# Nanobody swaps against a DUF493 domain protein

The target was a DUF493 domain-containing protein from an uncultured *Victivallis* species.

Target sequence: MSEEPMKIRGEELKFPVDWEYRIIVDAAREENVRKEVEGCLRSHGISPTIHEGLHSGGGKYRTLKVPVTLLDRGMMDSLSADLAKIEGVKFLL

Starting nanobody, numbered sequentially along the chain: EVQLQASGGGLVQPGGSLRLSCAASGITLSTYHVSWYRQAPGKQREVVATIETGDITLYQDSVEGRFTISRDMAKNTVYLQMNSLKPEDTAVYFCNAQDARNLGLHYWGQGTQVTVSS

In silico complex, binder last:
């Protein structure tokens, strides 16, 4: 079996990077979280694009997929911190 | 040195089962979100299942009810049990571990081929 090229993502990203946040949200709060995520993205100068992702087997949680281009570590840290503070966000991936 | 060793792929008939394993060394998976991704020829890599550090499991619609992700922390290993396999599940499967405390820190395992053919 030939070994396919594998991207080894080490301990540190190299910027700029095309990143896709996977935001695990309480399904009951999904509409509000989506609205807050859009506002957060706009405040960072990003046109929002949000896709539906994975969901839990019981339906309690959903994932929002949010592709962004991150220009540097400061942008990633600031945007990630703002997203993580949104009420109803369980985890940011 | 961090390594994720993905294994368990193979050739199976439709309706069959496989269990994929992702064994880690150099890190302890208890503080990592672990996901299985797959990539079919000519397609983008897509996430199919995730288990986060609090043991919430999440699945892509097309695999829910057929695939089960689980952890065995004594073996520092995450599994993907794949039942009722279909030809459209044919892909190279990869495991990914993301540090729950450092969002940008990811590790990828090498792929393991799953082929489902009649």
């Amino acid at each position: 079996m030939s070994e396919e090229p594998m991207k080894i993502r080490g301990e540190e990203l190299k910027f700029p990077v095309d990143w896709e946040y996977r935001i695990i949200v309480d399904a009951a709060r999904e509409e509000n979280v989506r609205k807050e995520v859009e506002g957060c993205l706009r405040s960072h100068g990003i046109s929002p694009t949000i896709h539906e992702g994975l969901h839990s087997g019981g339906g309690k949680y959903r994932t929002l997929k949010v592709p962004v281009t991150l220009l540097d570590r400061g942008m990633m840290d600031s945007l990630s911190a703002d997203l993580a503070k949104i009420e109803g966000v369980k985890f940011l991936l | 040195e961090v390594q994720l060793q993905a294994s368990g792929g193979g050739l199976v008939q439709p309706g069959g089962s496989l269990r994929l394993s992702c064994a880690a060394s150099g890190i302890t998976l208890s503080t990592y979100h672990v996901s299985w991704y797959r990539q079919a020829p000519g397609k983008q890599r897509e996430v199919v299942a995730t288990i986060e550090t609090g043991d919430i499991t999440l699945y892509q619609d097309s695999v829910e009810g057929r695939f089960t992700i689980s952890r065995d922390m004594a073996k520092n290993t995450v599994y993907l049990q794949m039942n009722s396999l279909k030809p459209e599940d044919t892909a190279v499967y990869f495991c990914n571990a993301q540090d729950a405390r450092n969002l940008g820190l990811h590790y990828w395992g090498q792929g393991t081929q799953v082929t489902v053919s009649s």

All structures and binding effects here, however plausible, were computed and not measured.

## 1. T50M and I56V

Both swaps fell in the binder's CDR2 loop, where Thr50 hydrogen-bonded to the target's Arg22 and Ile56 lay against the target's Tyr61 and Lys90. Predicted affinity after the pair was sharply reduced, and the starting design remained the running best.

The complex could not be modelled reliably. Methionine lacks threonine's hydroxyl and valine is shorter than isoleucine, so either swap could have been responsible.

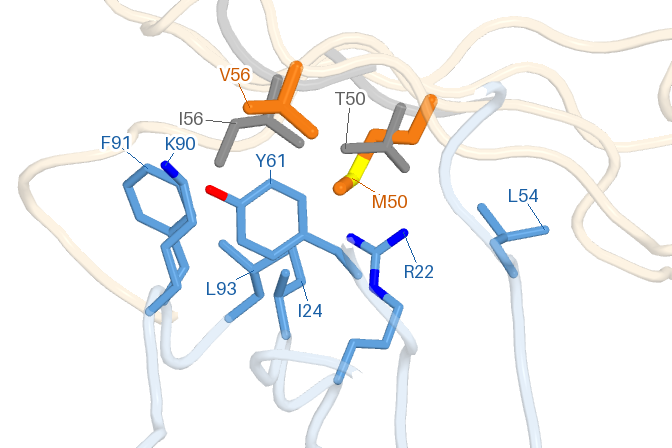
T50M and I56V near target Arg22, Tyr61 and Lys90, with old side chains gray, new ones orange and target residues blue. Each close-up shows one of several predicted models, with close polar atoms joined by dashes; only those that persist from model to model count as bonds in the text.

## 2. Y59F

Tyr59 in CDR2 made a backbone-to-backbone hydrogen bond with the target's His55. Y59F left the binder's predicted hold about as it was, and the swap was not kept.

Phe59 made the same bond. Because that contact ran through the main chain, the tyrosine hydroxyl was probably dispensable.

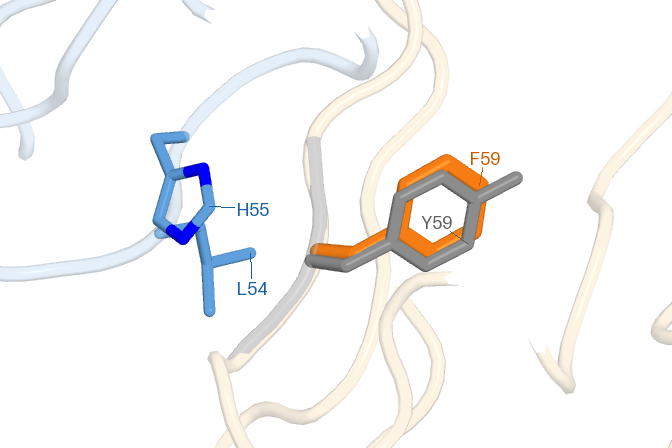
Y59F beside target Leu54 and His55.

## 3. E52L

Glu52 in CDR2 rested on Ile24 and Phe91, hydrophobic residues on the target's strands. Carrying E52L, the binder was predicted to attach more firmly, and this design became the running best.

Leu52 kept those partners and also reached the target's Leu93, while nearby contacts shifted, with binder Ile56 trading target Lys90 for Phe91. A carboxylate is costly to bury against nonpolar side chains, so removing the charge probably helped.

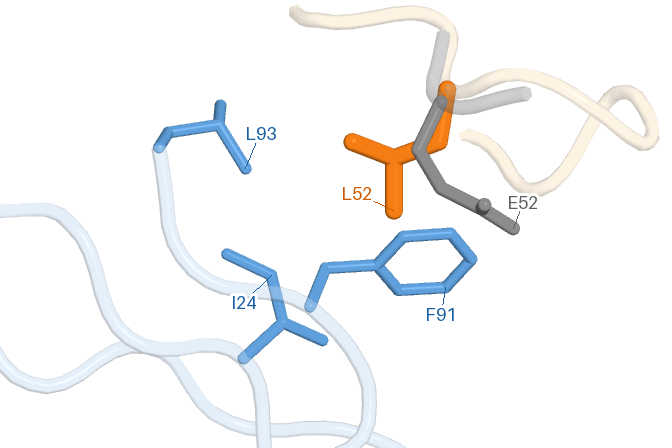
E52L with target Ile24, Phe91 and Leu93.

## 4. S35G

Ser35 in CDR1 hydrogen-bonded to Arg22, on a target strand. Computed affinity fell after S35G, and serine stayed.

Gly35 had no lasting contact with the target. The binder's Tyr37 picked up a hydrogen bond to Arg22, but this apparently did not make up for the lost serine hydroxyl.

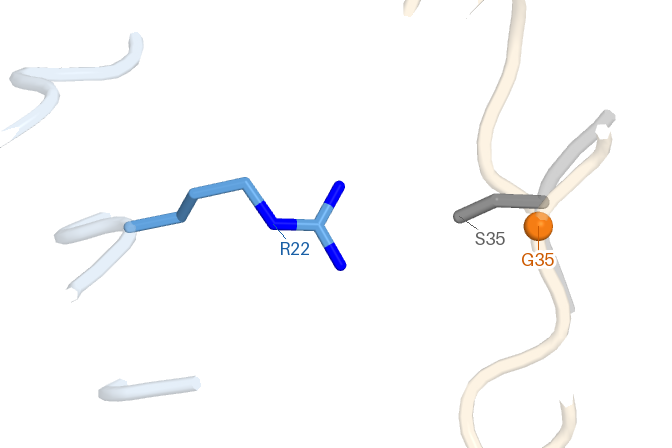
S35G next to target Arg22.

## 5. L103Y

Leu103 in CDR3 sat against the target's Tyr21, Leu92 and Leu93. With L103Y, the modelled hold was much the same as for the running best, which stood.

Tyr103 kept those partners and added the target's Trp19, Met76 and Ser80. It hydrogen-bonded to Trp19 and the Leu93 backbone, and its own backbone bonded to target Arg73. The richer contacts brought no clear gain, perhaps because buried polar groups must first give up their bonds to water.

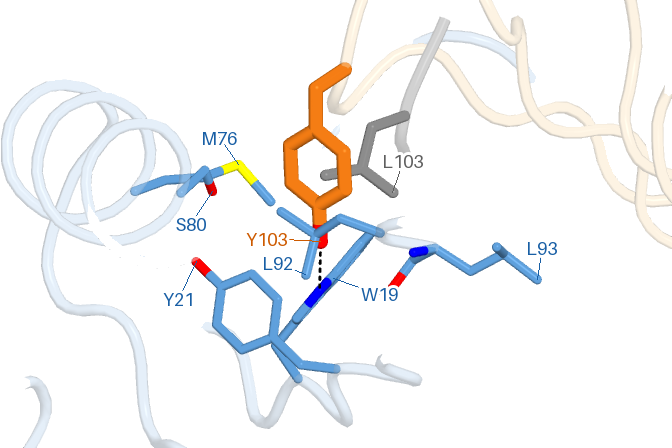
L103Y among target Trp19, Tyr21, Met76, Ser80, Leu92 and Leu93.

## 6. T53S and I56R

In CDR2, Thr53 only grazed the target's Phe91, while Ile56 nestled against target Tyr61 and Phe91. With both swaps, the binder was expected to attach less firmly, and neither was retained.

Ser53 made no stable contact. Arg56 lay against Tyr61 and hydrogen-bonded to it, but lost Phe91. Withdrawing nonpolar contact from that ring was a plausible cause, though the swaps were not tested separately.

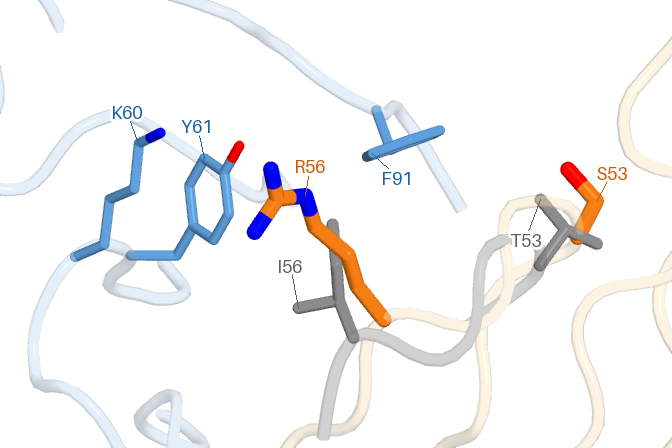
I56R and T53S near target Lys60, Tyr61 and Phe91.

## 7. L52Y and T57I

Leu52 covered the target's Ile24, Phe91 and Leu93, and Thr57, also in CDR2, brushed the target's His55, Ser56 and Gly57. Predicted affinity dropped steeply after these swaps, so the E52L design remained the running best.

No trustworthy binding arrangement emerged. Tyrosine may have been too bulky for the space leucine occupied, but the loss of the Thr57 hydroxyl could also have mattered.

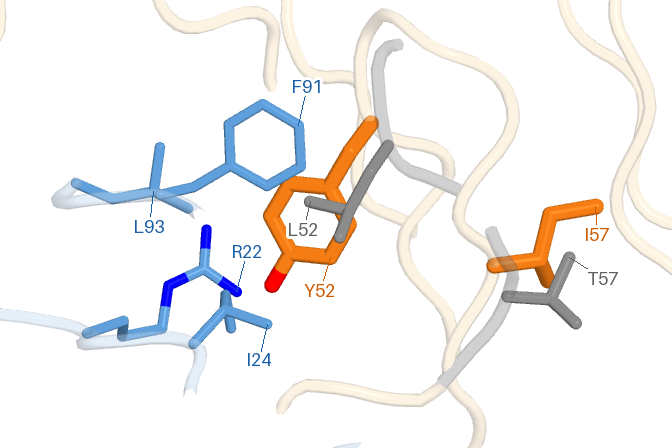
L52Y and T57I near target Arg22, Ile24, Phe91 and Leu93.

## 8. L52A and Y59F

This design shortened Leu52, which touched target Ile24, Phe91 and Leu93, and again replaced Tyr59, the backbone partner of target His55. The pair left the predicted hold roughly unchanged and was not adopted.

Phe59 preserved the backbone bond. Ala52 reached only Phe91, but binder Thr53 settled against that ring, and binder Ile56 and Leu58 regained target Lys90 and Tyr61, respectively. That alanine sufficed suggested E52L had helped more by removing charge than by adding contact.

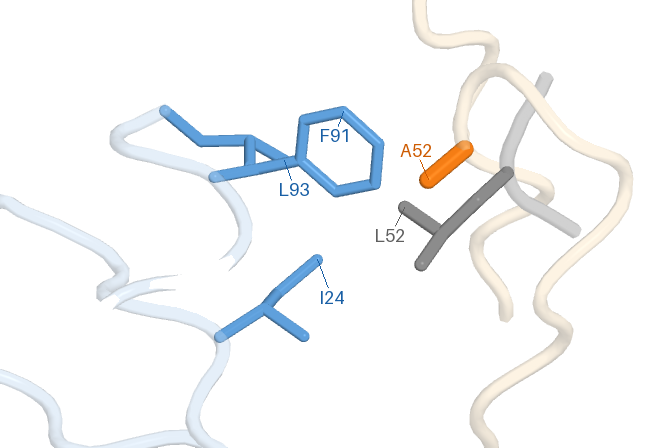
L52A with target Ile24, Phe91 and Leu93.

## 9. G104E and L105Y

In CDR3, Gly104 lightly touched the target's Trp19 and Met76, and Leu105 skimmed the target's Gly10. Carrying both swaps, the binder was predicted to attach about as firmly as before, and the running best stayed.

Glu104 met the target's Leu13 and formed a salt bridge with its Arg73, while Tyr105 settled onto Gly10. The cost of replacing a flexible glycine may have offset these gains.

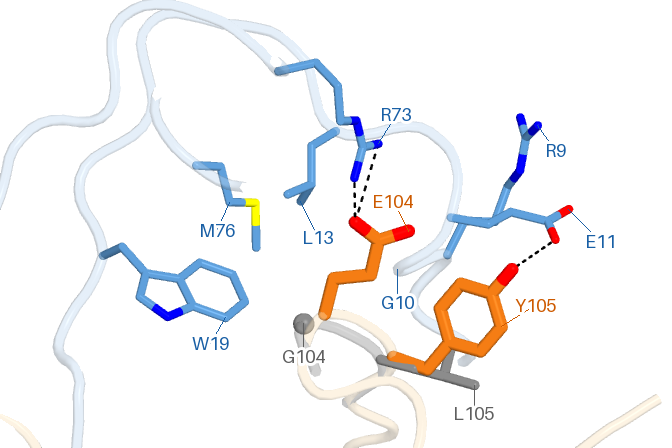
G104E and L105Y near target Gly10, Leu13, Trp19, Arg73 and Met76.

## 10. N102R and L103V

Asn102 in CDR3 had no persistent target contact, and Leu103 lay against target Tyr21, Leu92 and Leu93. Computed affinity improved after the two swaps, and both joined E52L in the running best.

Val103 contacted the target's Trp19, Tyr21, Ser80 and Leu92, and its compact, branched shape may have suited this largely nonpolar site. Arg102 sat near the target's Arg73, a pairing of like charges that did not explain the gain. Neither swap could be credited alone.

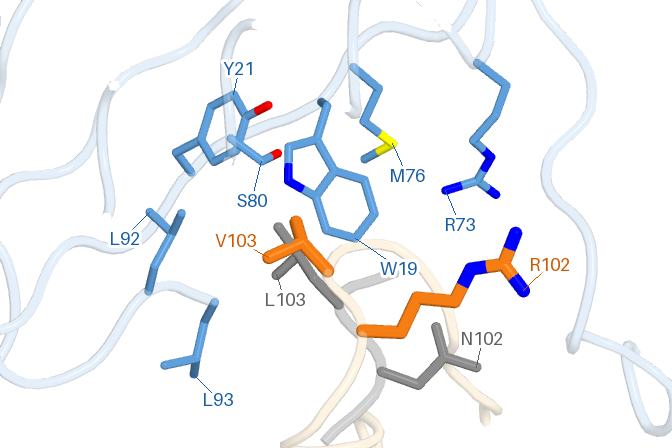
L103V and N102R with target Trp19, Tyr21, Arg73, Ser80, Leu92 and Leu93.

## 11. I56W and Y59L

Ile56 leaned on the target's Tyr61 and Phe91, and Tyr59 supplied the backbone bond to target His55. These CDR2 swaps left the modelled hold looser than that of the running best and were discarded.

Trp56 and Leu59 kept the same partners, and binder Arg102 even gained a salt bridge to target Asp77. The contacts therefore did not account for the decline. Tryptophan's bulk or the loss of the ring at position 59 might have strained the loop.

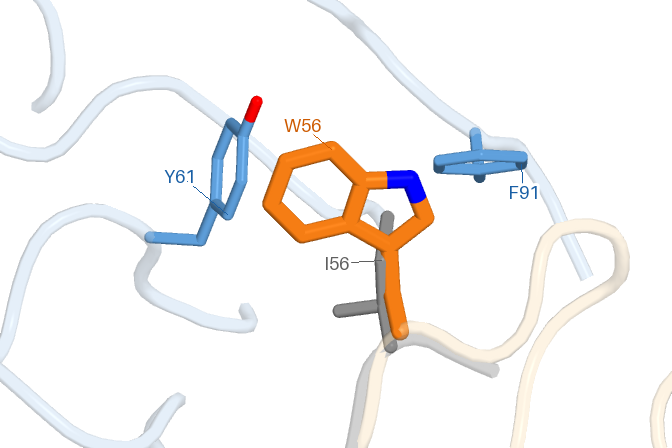
I56W against target Tyr61 and Phe91.

## 12. G104N

Gly104 made only glancing contact with the target's Leu13, Trp19 and Met76. Carrying G104N, the binder was predicted to attach less firmly, so glycine was retained.

Asn104 pressed against Trp19 and Met76 and hydrogen-bonded to target Ser80. However, binder Val103 lost Trp19, binder Tyr107 lost target Gly10, and binder Asp61 no longer rested on target His55. This side chain seemed to win its contacts at the expense of others.

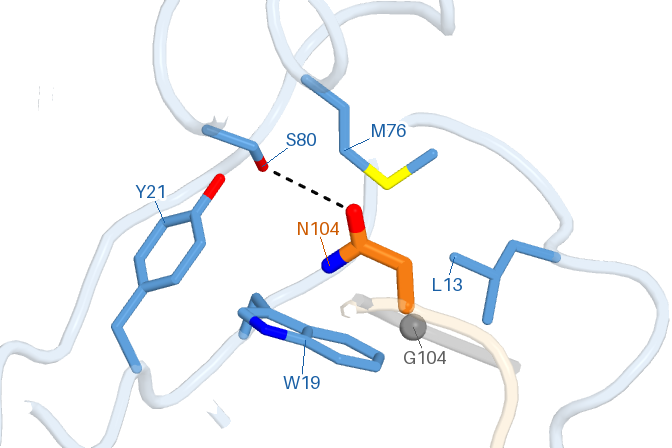
G104N among target Leu13, Trp19, Tyr21, Met76 and Ser80.

## 13. L105V and H106Q

In CDR3, Leu105 by now just brushed the target's Glu11, and His106 lay on the target's Trp19. Predicted affinity rose after the pair, and both swaps entered the running best.

Val105 sat against target Gly10, and Gln106 kept Trp19. Binder Arg102 now lay along Arg73 and formed a salt bridge with Asp77, both helical target residues, while binder Val103 reached target Leu93. CDR3 as a whole may have seated better, though the separate contributions were unresolved.

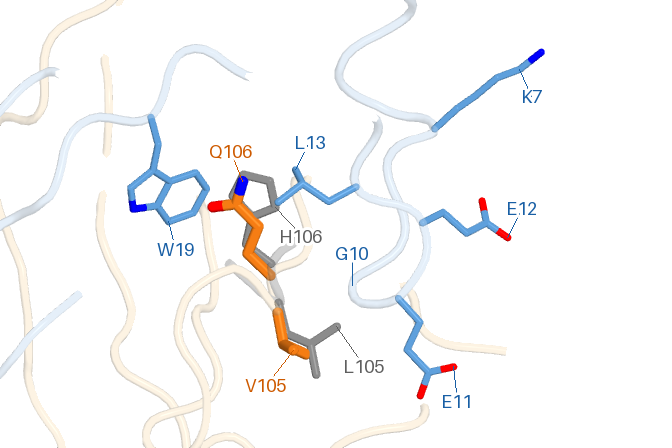
H106Q and L105V near target Gly10, Glu11, Leu13 and Trp19.

## 14. S35R

Ser35 in CDR1 still offered its hydroxyl to the target's Arg22. S35R loosened the predicted hold relative to the running best and was dropped.

Arg35 reached target Leu93 but placed a positive charge beside Arg22, which also lost its hydrogen bond with binder Thr50. Together with S35G, this suggested that the position needed a small hydrogen-bonding side chain.

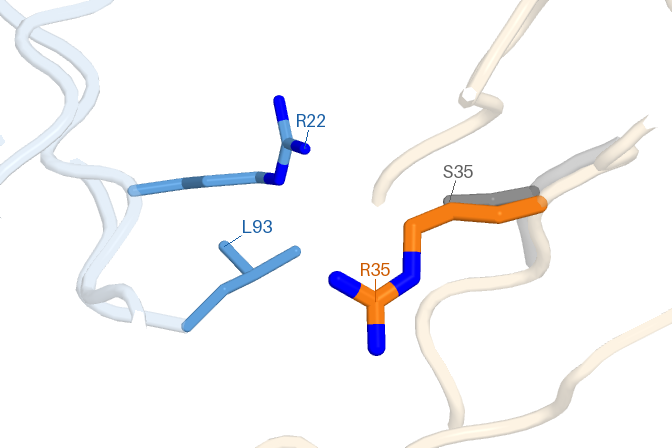
S35R beside target Arg22 and Leu93.

## 15. L58P and G104L

Leu58 in CDR2 spanned the target's Ile24, Leu54, His55 and Ser56. Gly104 in CDR3 lay in faint contact with several target residues, including Trp19 and Met76. With these swaps, the binder was expected to attach far less firmly, and the running best stood.

Pro58 kept only Leu54 and Ser56. Leu104 fitted against target Leu13, Trp19 and Met76, but binder Arg102 lost target Arg73 and Asp77. Both loops were disturbed, so either swap could have done the damage.

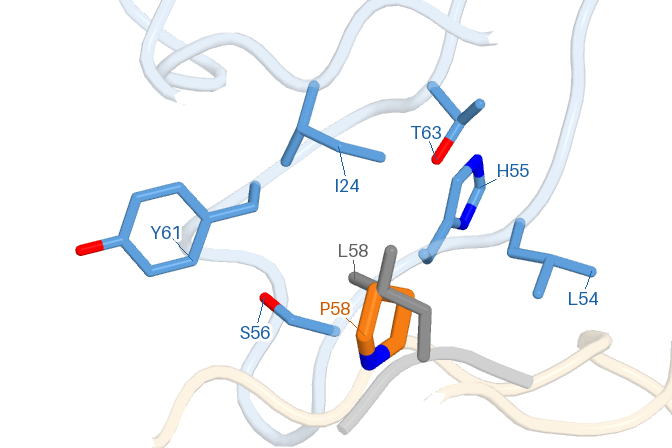
L58P with target Ile24, Leu54, His55 and Ser56.

## 16. G104P and Q106R

Gly104 hovered close to the target's Trp19 and Met76, and Gln106 rested on that same tryptophan. Modelled affinity was greatly reduced after this pair, and neither swap was carried forward.

Pro104 touched Trp19 and Met76, and Arg106 stayed on Trp19, yet binder Arg102 again lost target Arg73 and Asp77. Proline's rigid backbone may have reshaped CDR3, although the added positive charge could not be ruled out.

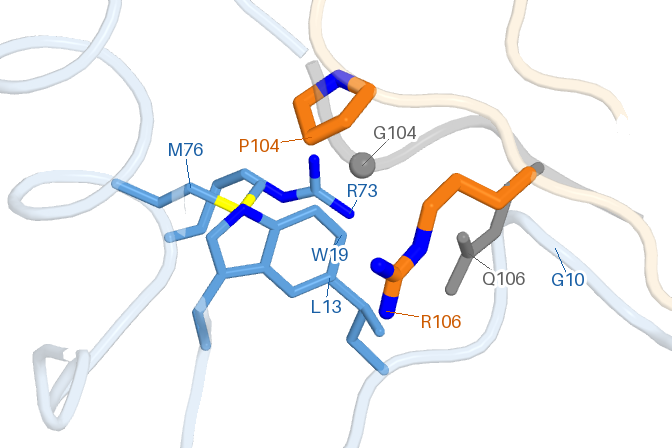
Q106R and G104P near target Gly10, Leu13, Trp19, Arg73 and Met76.

## 17. D55G and D99F

Neither Asp55 in CDR2 nor Asp99 in CDR3 had a stable contact with the target. Swapping both tightened the predicted hold, and this design became the running best.

Gly55 remained out of contact, while Phe99 met Ile8 in the loop near the target's N-terminus. Binder Val105 now lay against target Ile8 and Arg9, and binder Gln106 formed a backbone-to-backbone hydrogen bond with target Glu11. Better engagement of this loop was a likely reason, but D55G may also have contributed.

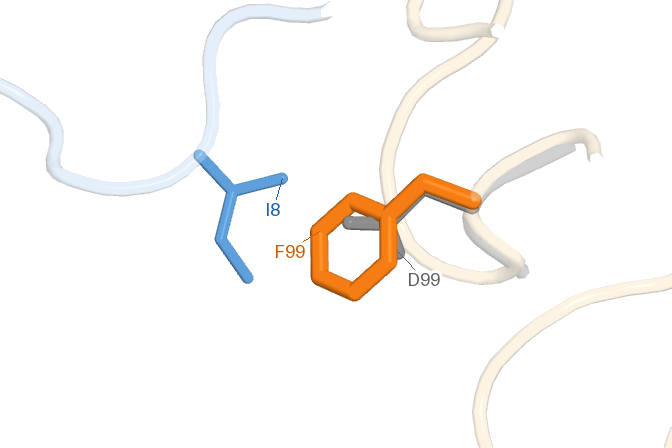
D99F beside target Ile8.

## What the target wants from a binder

The best design overall carried E52L, D55G, D99F, N102R, L103V, L105V and H106Q. It was predicted to bind far better than the starting nanobody, with a confidently modelled interface.

Final sequence: EVQLQASGGGLVQPGGSLRLSCAASGITLSTYHVSWYRQAPGKQREVVATILTGGITLYQDSVEGRFTISRDMAKNTVYLQMNSLKPEDTAVYFCNAQFARRVGVQYWGQGTQVTVSS

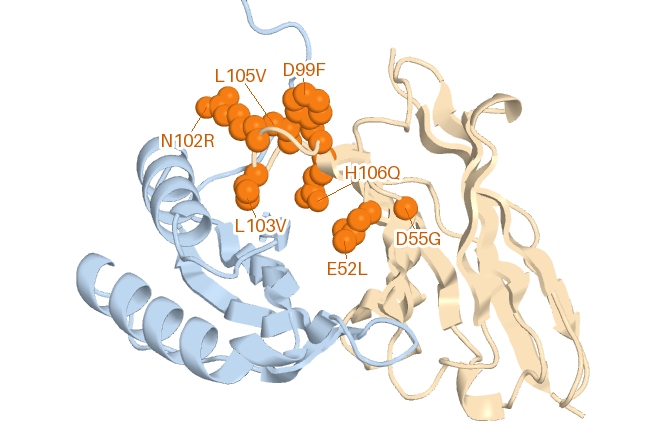
The whole final complex, with the target pale blue, the binder pale orange and side chains that differ from the start as orange spheres.

On the target's strands, the predictions favored modestly sized nonpolar side chains over Ile24, Tyr61, Phe91 and Leu93: leucine or alanine at binder position 52, isoleucine at 56 and leucine at 58. The target's Arg22 was best served by the small hydroxyl-bearing side chains of binder Ser35 and Thr50. Target His55 bonded to the backbone of binder residue 59, where either tyrosine or phenylalanine served, and to framework residues Asp61 and Glu64.

In CDR3, the favored combination placed Val103 against target Trp19, Tyr21 and Leu92, Arg102 within reach of target Asp77, and Gln106 on Trp19. Binder Phe99 and Val105 offered nonpolar surface to target Ile8. These residues all arrived through paired swaps, so their individual worth remained uncertain. Glycine was the safest choice at binder position 104, although glutamate was tolerated alongside L105Y.

The predictions argued against an acidic residue at binder position 52, glycine or arginine at 35, and asparagine at 104. Paired swaps also cast suspicion on methionine at 50, tyrosine at 52, any replacement tried at 56, proline at 58, and leucine or proline at 104. Extra contacts alone were no guarantee of tighter predicted binding, especially when they displaced existing ones.